Nanobody design against a DUF503 domain-containing protein

The site on this gammaproteobacterial DUF503 domain-containing protein poses a mixed chemical problem. Its strands and neighbouring loops present aliphatic side chains, charged residues and exposed backbone groups close together. A binder has to cover the nonpolar surface while finding partners for the polar groups that it takes away from water.

Target sequence: MSDHTFCMTLLIIELLIPHAQSLKDKRSGLRGLKDRIRSRFNASVAEVGYQDKWQRSVLAVSLVSSDKRQLESNVARIRRLCAEATDLEIVSIAQEWL

Starting nanobody (VHH): QVQLVESGGGLVQPGGSLRLSCAASGFTFSEHVMTWVRQAPGKGPEWIATISQRLHTFYDDSTKGRFTISRDNAKNTLYLQMTSLKPEDTALYYCAKYEVVLRRLKIGRKEYRGPGTQVTVSS

The two are predicted to dock like this:
Amino acid sequence: MSDHTFCMTLLIIELLIPHAQSLKDKRSGLRGLKDRIRSRFNASVAEVGYQDKWQRSVLAVSLVSSDKRQLESNVARIRRLCAEATDLEIVSIAQEWL
Amino acid sequence: QVQLVESGGGLVQPGGSLRLSCAASGFTFSEHVMTWVRQAPGKGPEWIATISQRLHTFYDDSTKGRFTISRDNAKNTLYLQMTSLKPEDTALYYCAKYEVVLRRLKIGRKEYRGPGTQVTVSS
Repeated sequence: MSDHTFCMTLLIIELLIPHAQSLKDKRSGLRGLKDRIRSRFNASVAEVGYQDKWQRSVLAVSLVSSDKRQLESNVARIRRLCAEATDLEIVSIAQEWL
Repeated sequence: QVQLVESGGGLVQPGGSLRLSCAASGFTFSEHVMTWVRQAPGKGPEWIATISQRLHTFYDDSTKGRFTISRDNAKNTLYLQMTSLKPEDTALYYCAKYEVVLRRLKIGRKEYRGPGTQVTVSS
């Protein structure tokens, strides 16, 4: 048995995109947020809800690390990043530890 | 506990207007996205309008231009101004807030709603 351990967490983020007037606008409005989450936190990000709606989205974000405290810090930073985005509004965020 | 209580419904003639109110308590109202939903007899719930914390508004196409959602965060109150009412607008109207929930990798929504206020549009 190995002493190697890891933690994984999943965020589900429901968003509004108030100024989107097409699916193209929605993709453009989400791109910056998705790219920042991926690059700053080494996360996987996918749209998992409302793919056919212009002004709504649900994102799934997954994170893995050997350090649970680092994941907790990264989740808090992701929540802040989402709350500070000016072209998006957050309906709610759910989290599950895996 | 989250409480939402609607008022302002009633009987109105076609072409008329009503203003619905939703009094909120048990949560920080100004920090939440709020929604109006209606349900006609024998039909499923129908989303009407949503207003964000930053006062951006979103409307279903069927009521856009006739209905206006607004909020007064100082009074913890959500409003729906309805004009040019039609018989097909007859329904129970309720306000709601929603939270995404995650259980066993399934995405769901928790609904917090009031009991609703009846709007009846009839001659």

All structures and binding effects described here are computed, and none has been measured. Numbering runs sequentially along each chain and follows no antibody scheme.

In the starting model, the binder's CDR1 lays Val33 against target Leu16 and Val91. CDR2 meets the region around target Pro18 and Glu89, and CDR3 lies across the strands bearing target Ile12 and Ser92. Each mutant is made from and compared with the baseline, meaning the best design so far.

1. Y98F is examined first, and predicted binding is essentially unaffected. This CDR3 position only grazes target Val91 and Ser92, whether it holds tyrosine or phenylalanine. The hydroxyl therefore seems to contribute little, and the starting design remains the baseline.

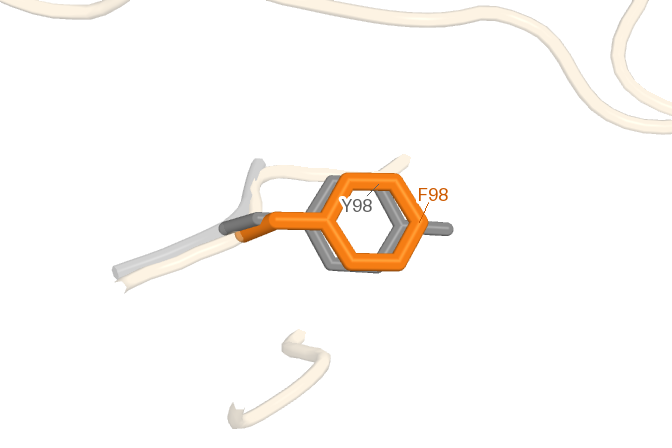
Y98F is shown with the old side chain in gray and the new one in orange; target residues, blue in close-ups, are too distant to be drawn here. The close-ups each come from a single predicted structure, whose polar contacts are dashed; the description keeps to bonds found in a majority of the models.

2. The predicted verdict on Y98P/R104I is weaker binding. In the baseline, binder Tyr98 lightly touches target Val91 and Ser92, and binder Arg104 just reaches target Glu96. The mutant cannot be placed reliably on the target. Proline may distort the base of CDR3, but the two changes cannot be separated, and neither is kept.

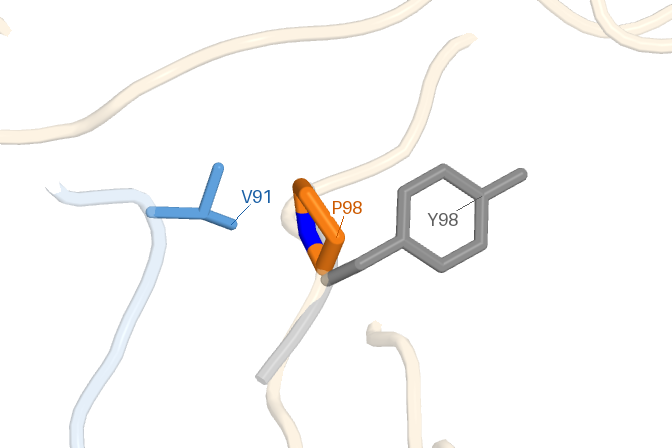
Y98P is shown with target Val91.

3. Grafting M34L onto the baseline leaves its modelled grip on the target about the same. Neither methionine nor leucine makes a lasting target contact from this CDR1 position. An exchange of similarly sized hydrophobic residues appears to be tolerated here, but it is not carried forward.

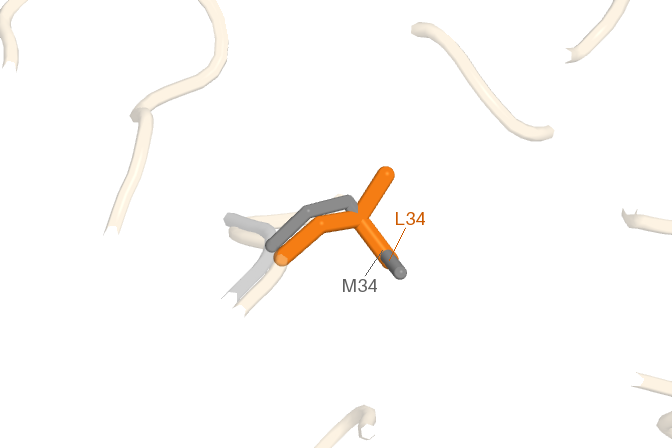
M34L is shown, with no target residue near enough to draw.

4. If the binder acquires Y98K/V101I, the complex is expected to be less stable. Both original residues are marginal contacts, binder Tyr98 with target Val91 and Ser92, and binder Val101 with target Ala94. The mutant has no dependable binding geometry, and such faint contacts do not explain the loss. Both changes are dropped.

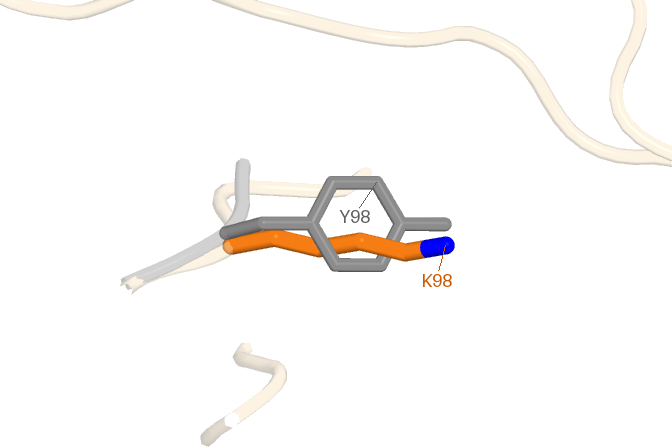
Y98K is shown, with no target residue in drawing range.

5. Our model estimates that H56K diminishes binding. Binder His56, in CDR2, rests against target Pro18 and hydrogen-bonds to target Glu89. Lysine might look like a good partner for that glutamate, yet the mutant settles into no trustworthy pose. A flexible charged chain is plausibly a poor substitute for a flat ring against proline, and the baseline stands.

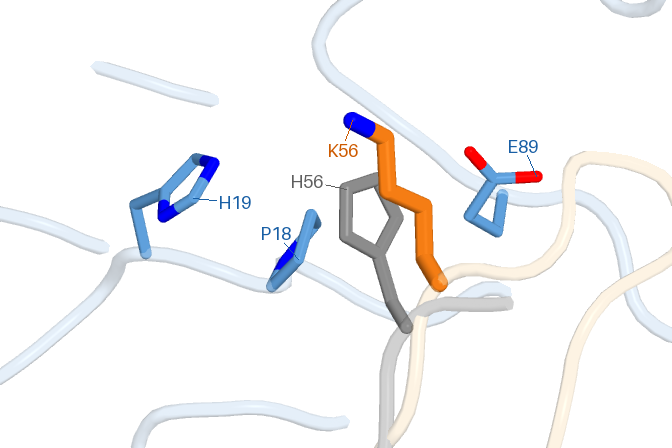
H56K is shown with target Pro18, His19 and Glu89.

6. Here F58H is examined, and predicted binding is diminished. Binder Phe58, also in CDR2, lies against target Leu16, Pro18 and Gln55. The histidine mutant cannot be positioned with confidence, so its contacts are unknown. A smaller, more polar ring probably covers this largely nonpolar patch less well, and phenylalanine stays.

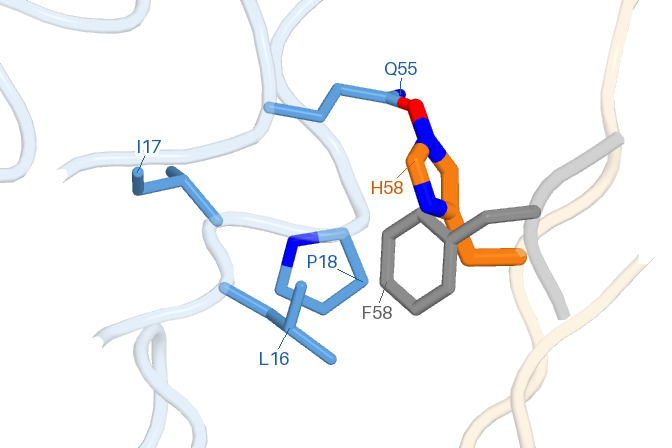
F58H is shown with target Leu16, Ile17, Pro18 and Gln55.

7. For S52Y/L102I, the computed verdict is worse binding. Binder Ser52 hydrogen-bonds to target Glu89, while binder Leu102 sits against target Leu10, Ile12 and Glu96. No reliable arrangement emerges for the mutant. Tyrosine may be too bulky for the serine's place, or isoleucine's branching may fit the strands poorly. Neither change is retained.

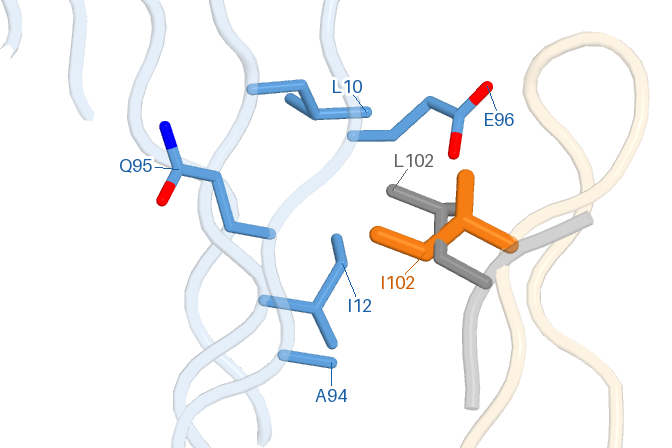
L102I is shown with target Leu10, Ile12, Ala94, Gln95 and Glu96.

8. Grafting H56Y onto the baseline improves its predicted grip. Binder Tyr56 keeps the contact with target Pro18, lies against target His19 and Glu89, and hydrogen-bonds to His19 where histidine bonded to Glu89. Target Glu89 also gains packing from binder Ser52 and a salt bridge from binder Arg54, although binder Ile107 loses touch with target Val48. The larger ring and its hydroxyl appear to seat CDR2 more fully. H56Y joins the baseline.

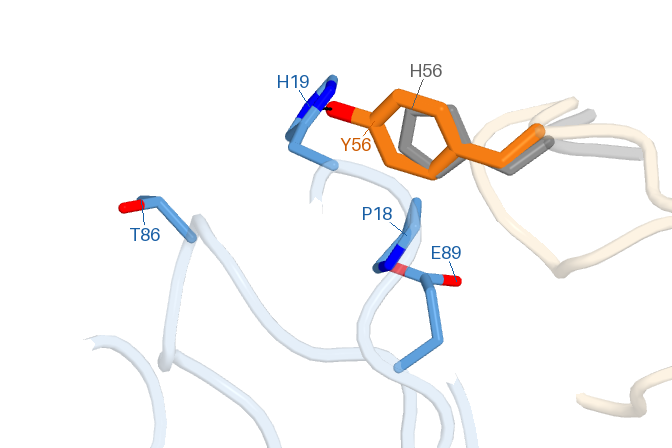
H56Y is shown with target Pro18, His19, Thr86 and Glu89.

9. With Q53M in the binder, the complex is expected to be less stable. Binder Gln53 hydrogen-bonds through its backbone to target Glu89 and through its side chain to the backbone of target Ile90. The mutant's placement is uncertain, but methionine has no amide to make the latter bond, which may account for the loss. Glutamine is kept.

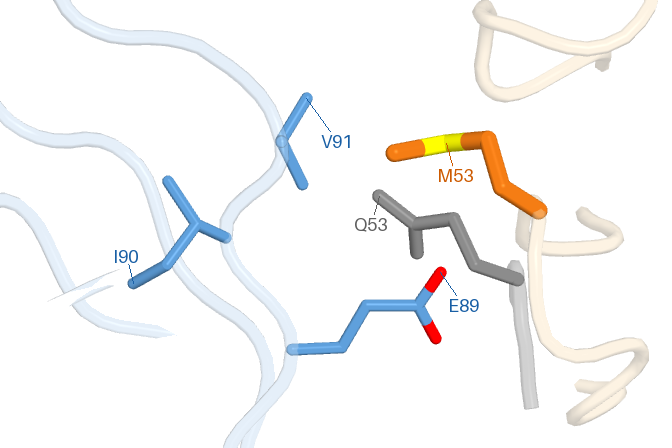
Q53M is shown with target Glu89, Ile90 and Val91.

10. Our model estimates that F58I/R103S greatly diminishes binding. The changes remove the binder's ring from target Leu16, Pro18 and Gln55, along with an arginine that only brushes target Glu96. No credible complex results. The lost ring is the likelier cause given its closer involvement, though this pair cannot establish that. The baseline is unchanged.

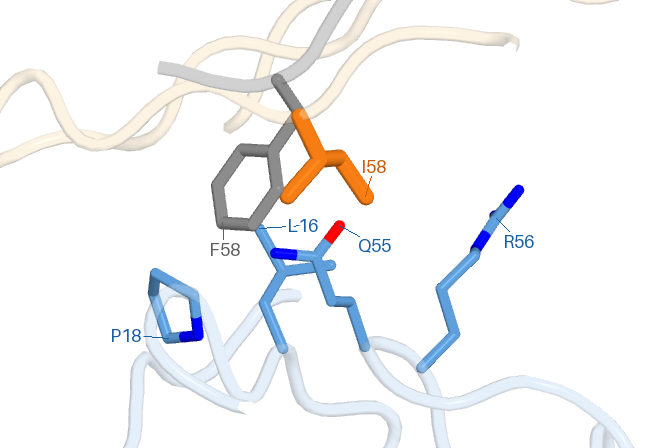
F58I is shown with target Leu16, Pro18, Gln55 and Arg56.

11. Here F58P is examined alone, and predicted binding falls sharply. The mutant finds no well-defined position on the target. Proline lacks the aromatic face that covers target Leu16 and Pro18, and it also restricts the backbone and removes an amide hydrogen. Both packing and local structure may suffer, and the change is discarded.

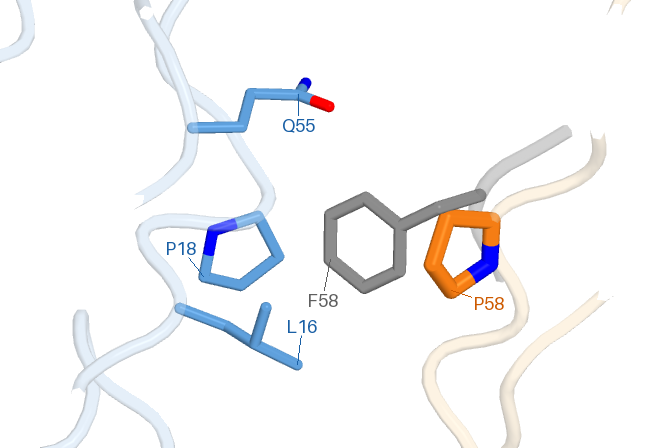
F58P is shown with target Leu16, Pro18 and Gln55.

12. The predicted verdict on R104N is greatly improved binding. Binder Arg104 makes only glancing contact with target Glu96 despite their opposite charges, whereas Asn104 hydrogen-bonds to that residue through its own backbone. Because the bond comes from the main chain, asparagine may act indirectly, by favoring a CDR3 conformation that brings the backbone within reach. R104N joins H56Y in the baseline.

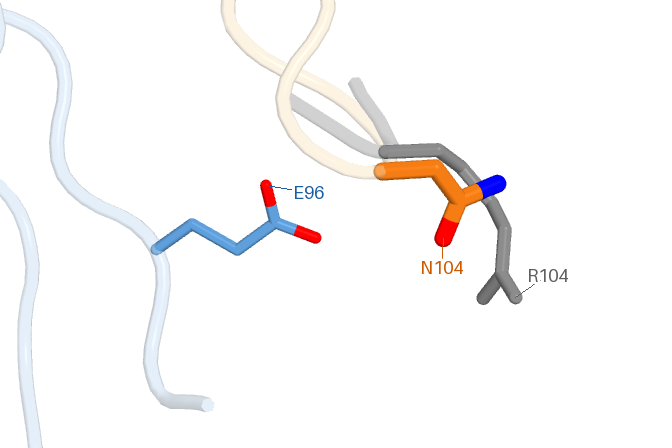
R104N is shown with target Glu96.

13. Grafting R54K/L102F onto the baseline loosens its modelled grip. Binder Arg54 hydrogen-bonds to the backbone of target Ala85, Thr86 and Leu88. Lysine keeps the Ala85 bond and the interactions with target Glu89, including the salt bridge, but loses the bonds to Thr86 and Leu88. Binder Phe102 touches the same target residues as leucine. Arginine's broad guanidinium group probably suits this loop better, although extra bulk at binder position 102 could also contribute. Neither change is kept.

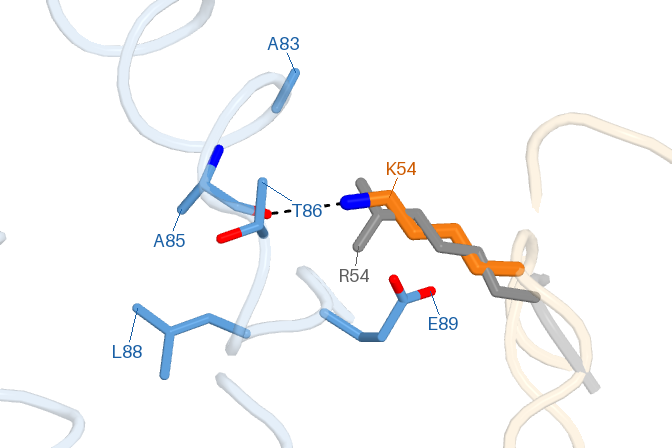
R54K is shown with target Ala83, Ala85, Thr86, Leu88 and Glu89.

14. If the binder acquires F58D/L102Y, the complex is expected to be far less stable. Binder Asp58 loses target Leu16 and Pro18 and scarcely reaches Gln55, and nearby binder Tyr56 loses its hydrogen bond to target His19. Binder Tyr102 still meets target Leu10, Ile12 and Glu96. The contacts suggest that a short carboxylate cannot cover the nonpolar patch, though its effect is not isolated. Both changes are rejected.

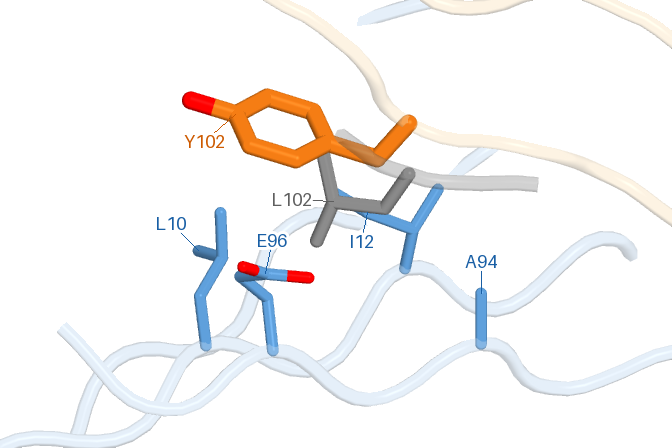
L102Y is shown with target Leu10, Ile12, Ala94 and Glu96.

15. Our model estimates that V100L weakens binding. Binder Val100 nestles against target Ile12, Ser92, Ile93 and Ala94, with a backbone hydrogen bond to Ser92. Leucine keeps that bond but trades Ile93 and Ala94 for target Glu14, while binder Leu102 picks up target Gln95. The compact, beta-branched valine seems to fit along the strand better, and it stays.

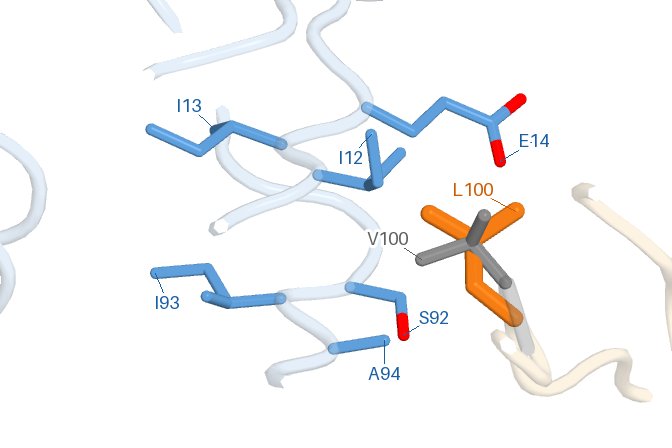
V100L is shown with target Ile12, Glu14, Ser92, Ile93 and Ala94.

16. Here S52R/R109W is examined, and predicted binding is much diminished. In the baseline, binder Ser52 touches and hydrogen-bonds to target Glu89. Binder Arg109 forms a salt bridge with target Glu14, though it also lies near the like-charged target Arg56. The mutant yields no convincing pose. Crowding in CDR2, loss of the salt bridge or both could be responsible, and the baseline stands.

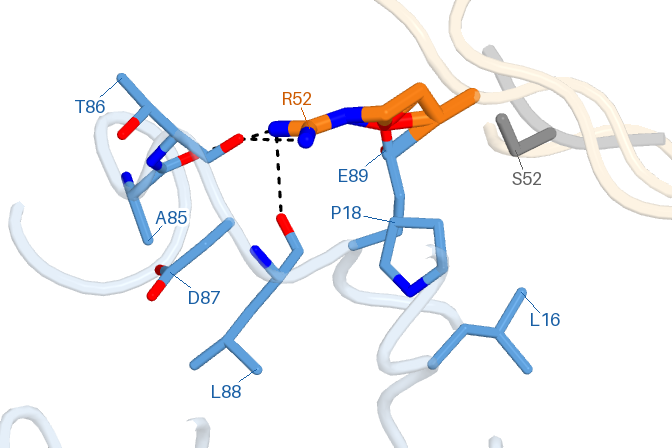
S52R is shown with target Leu16, Pro18 and the stretch from Ala85 to Glu89.

17. The computed verdict on M34L, now alongside H56Y/R104N, is steady binding. As before, neither residue at this binder position engages the target consistently. The changes elsewhere do not appear to have given it a role, so methionine is retained.

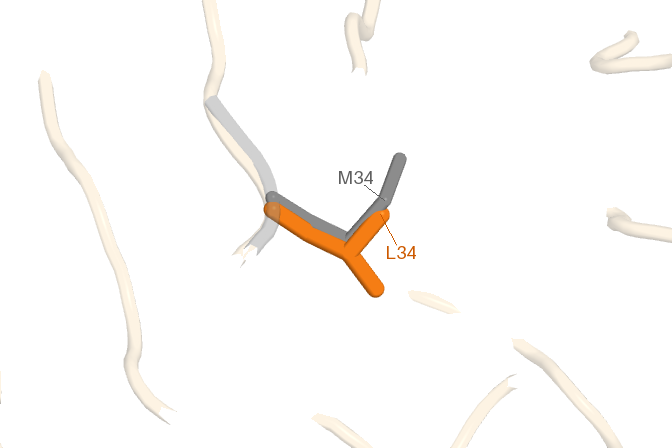
M34L is shown, with no target residue close enough to appear.

18. Grafting Y98F/L102V onto the baseline improves its predicted grip. Binder Phe98 remains at the fringe of target Val91 and Ser92. Binder Val102 keeps target Ile12 and Glu96 while exchanging Leu10 for Ala94. Since Y98F alone is neutral in the starting design, a better fit of the shorter valine is the likelier explanation, although L102V is not tested alone. Both changes enter the baseline.

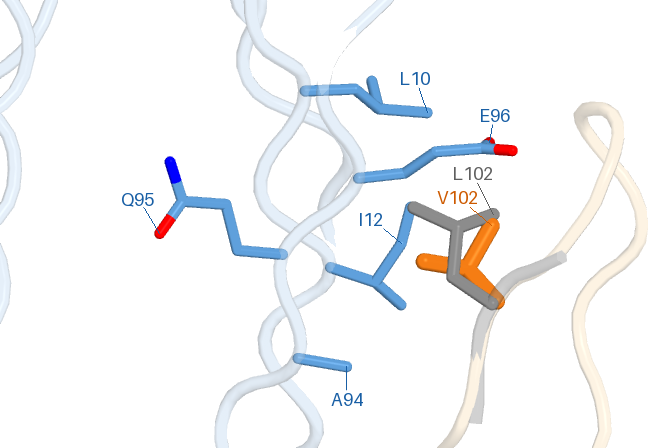
L102V is shown with target Leu10, Ile12, Ala94, Gln95 and Glu96.

19. With E99L/V102I in the binder, the complex is expected to be less stable. Binder Leu99 rests against target Ser92, as glutamate does. Binder Ile102 adds contacts with target Leu10 and Gln95, but binder Asn104 and Leu105 lose their backbone hydrogen bonds to target Glu96. The larger side chain may nudge the loop away from the strand, though E99L could share the blame. Neither change is adopted.

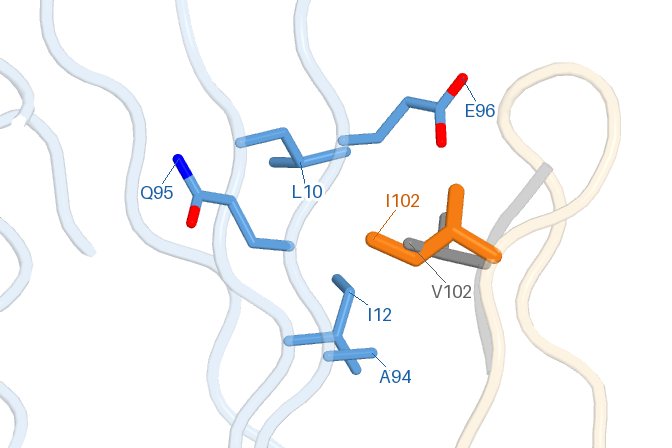
V102I is shown with target Leu10, Ile12, Ala94, Gln95 and Glu96.

The best design overall carries H56Y/Y98F/L102V/R104N. It is predicted to bind far better than the starting nanobody, and its interface is modelled with moderate confidence.

Final sequence: QVQLVESGGGLVQPGGSLRLSCAASGFTFSEHVMTWVRQAPGKGPEWIATISQRLYTFYDDSTKGRFTISRDNAKNTLYLQMTSLKPEDTALYYCAKFEVVVRNLKIGRKEYRGPGTQVTVSS

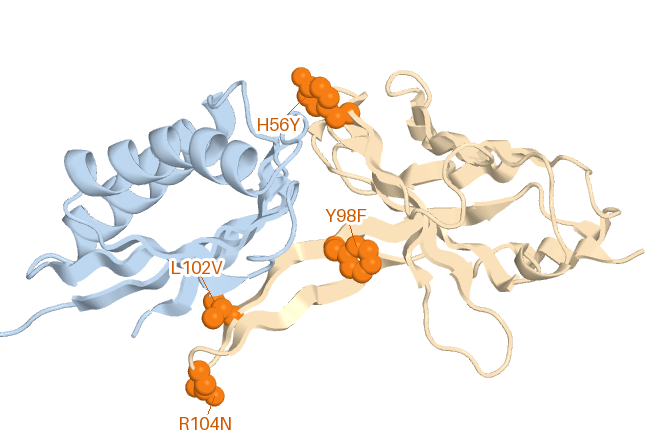
The whole final complex is shown with the target in pale blue, the binder in pale orange and the side chains that differ from the start as orange spheres.

On the CDR2 side, the predictions favor aromatic rings over the patch around target Leu16, Pro18 and His19. Binder Phe58 supplies nonpolar cover, and binder Tyr56 combines packing with a hydrogen bond. Around target Glu89 and the adjoining backbone, they favor specific polar groups on the binder: a small Ser52, the amide of Gln53 and the guanidinium of Arg54. The support for Ser52 and Arg54 comes only from contacts and paired changes.

Along the target's strands, the predictions favor compact valines at binder positions 100 and 102, both against target Ile12. They also favor asparagine at binder position 104, where the main chain of Asn104 and Leu105 bonds to target Glu96. Binder Val33, Ile107 and Arg109 complete the modelled interface, with nonpolar packing from the first two and a salt bridge to target Glu14 from the last, though none is tested alone.

The changes to avoid in the binder, by these predictions, are polar or nonaromatic replacements for Phe58, lysine at position 56, methionine at 53 and leucine at 100. Added bulk at 52 or 102 is also suspect. This target appears to want rings on its nonpolar patch, hydrogen-bond partners around Glu89, and side chains small enough to let CDR3 lie close along its strands.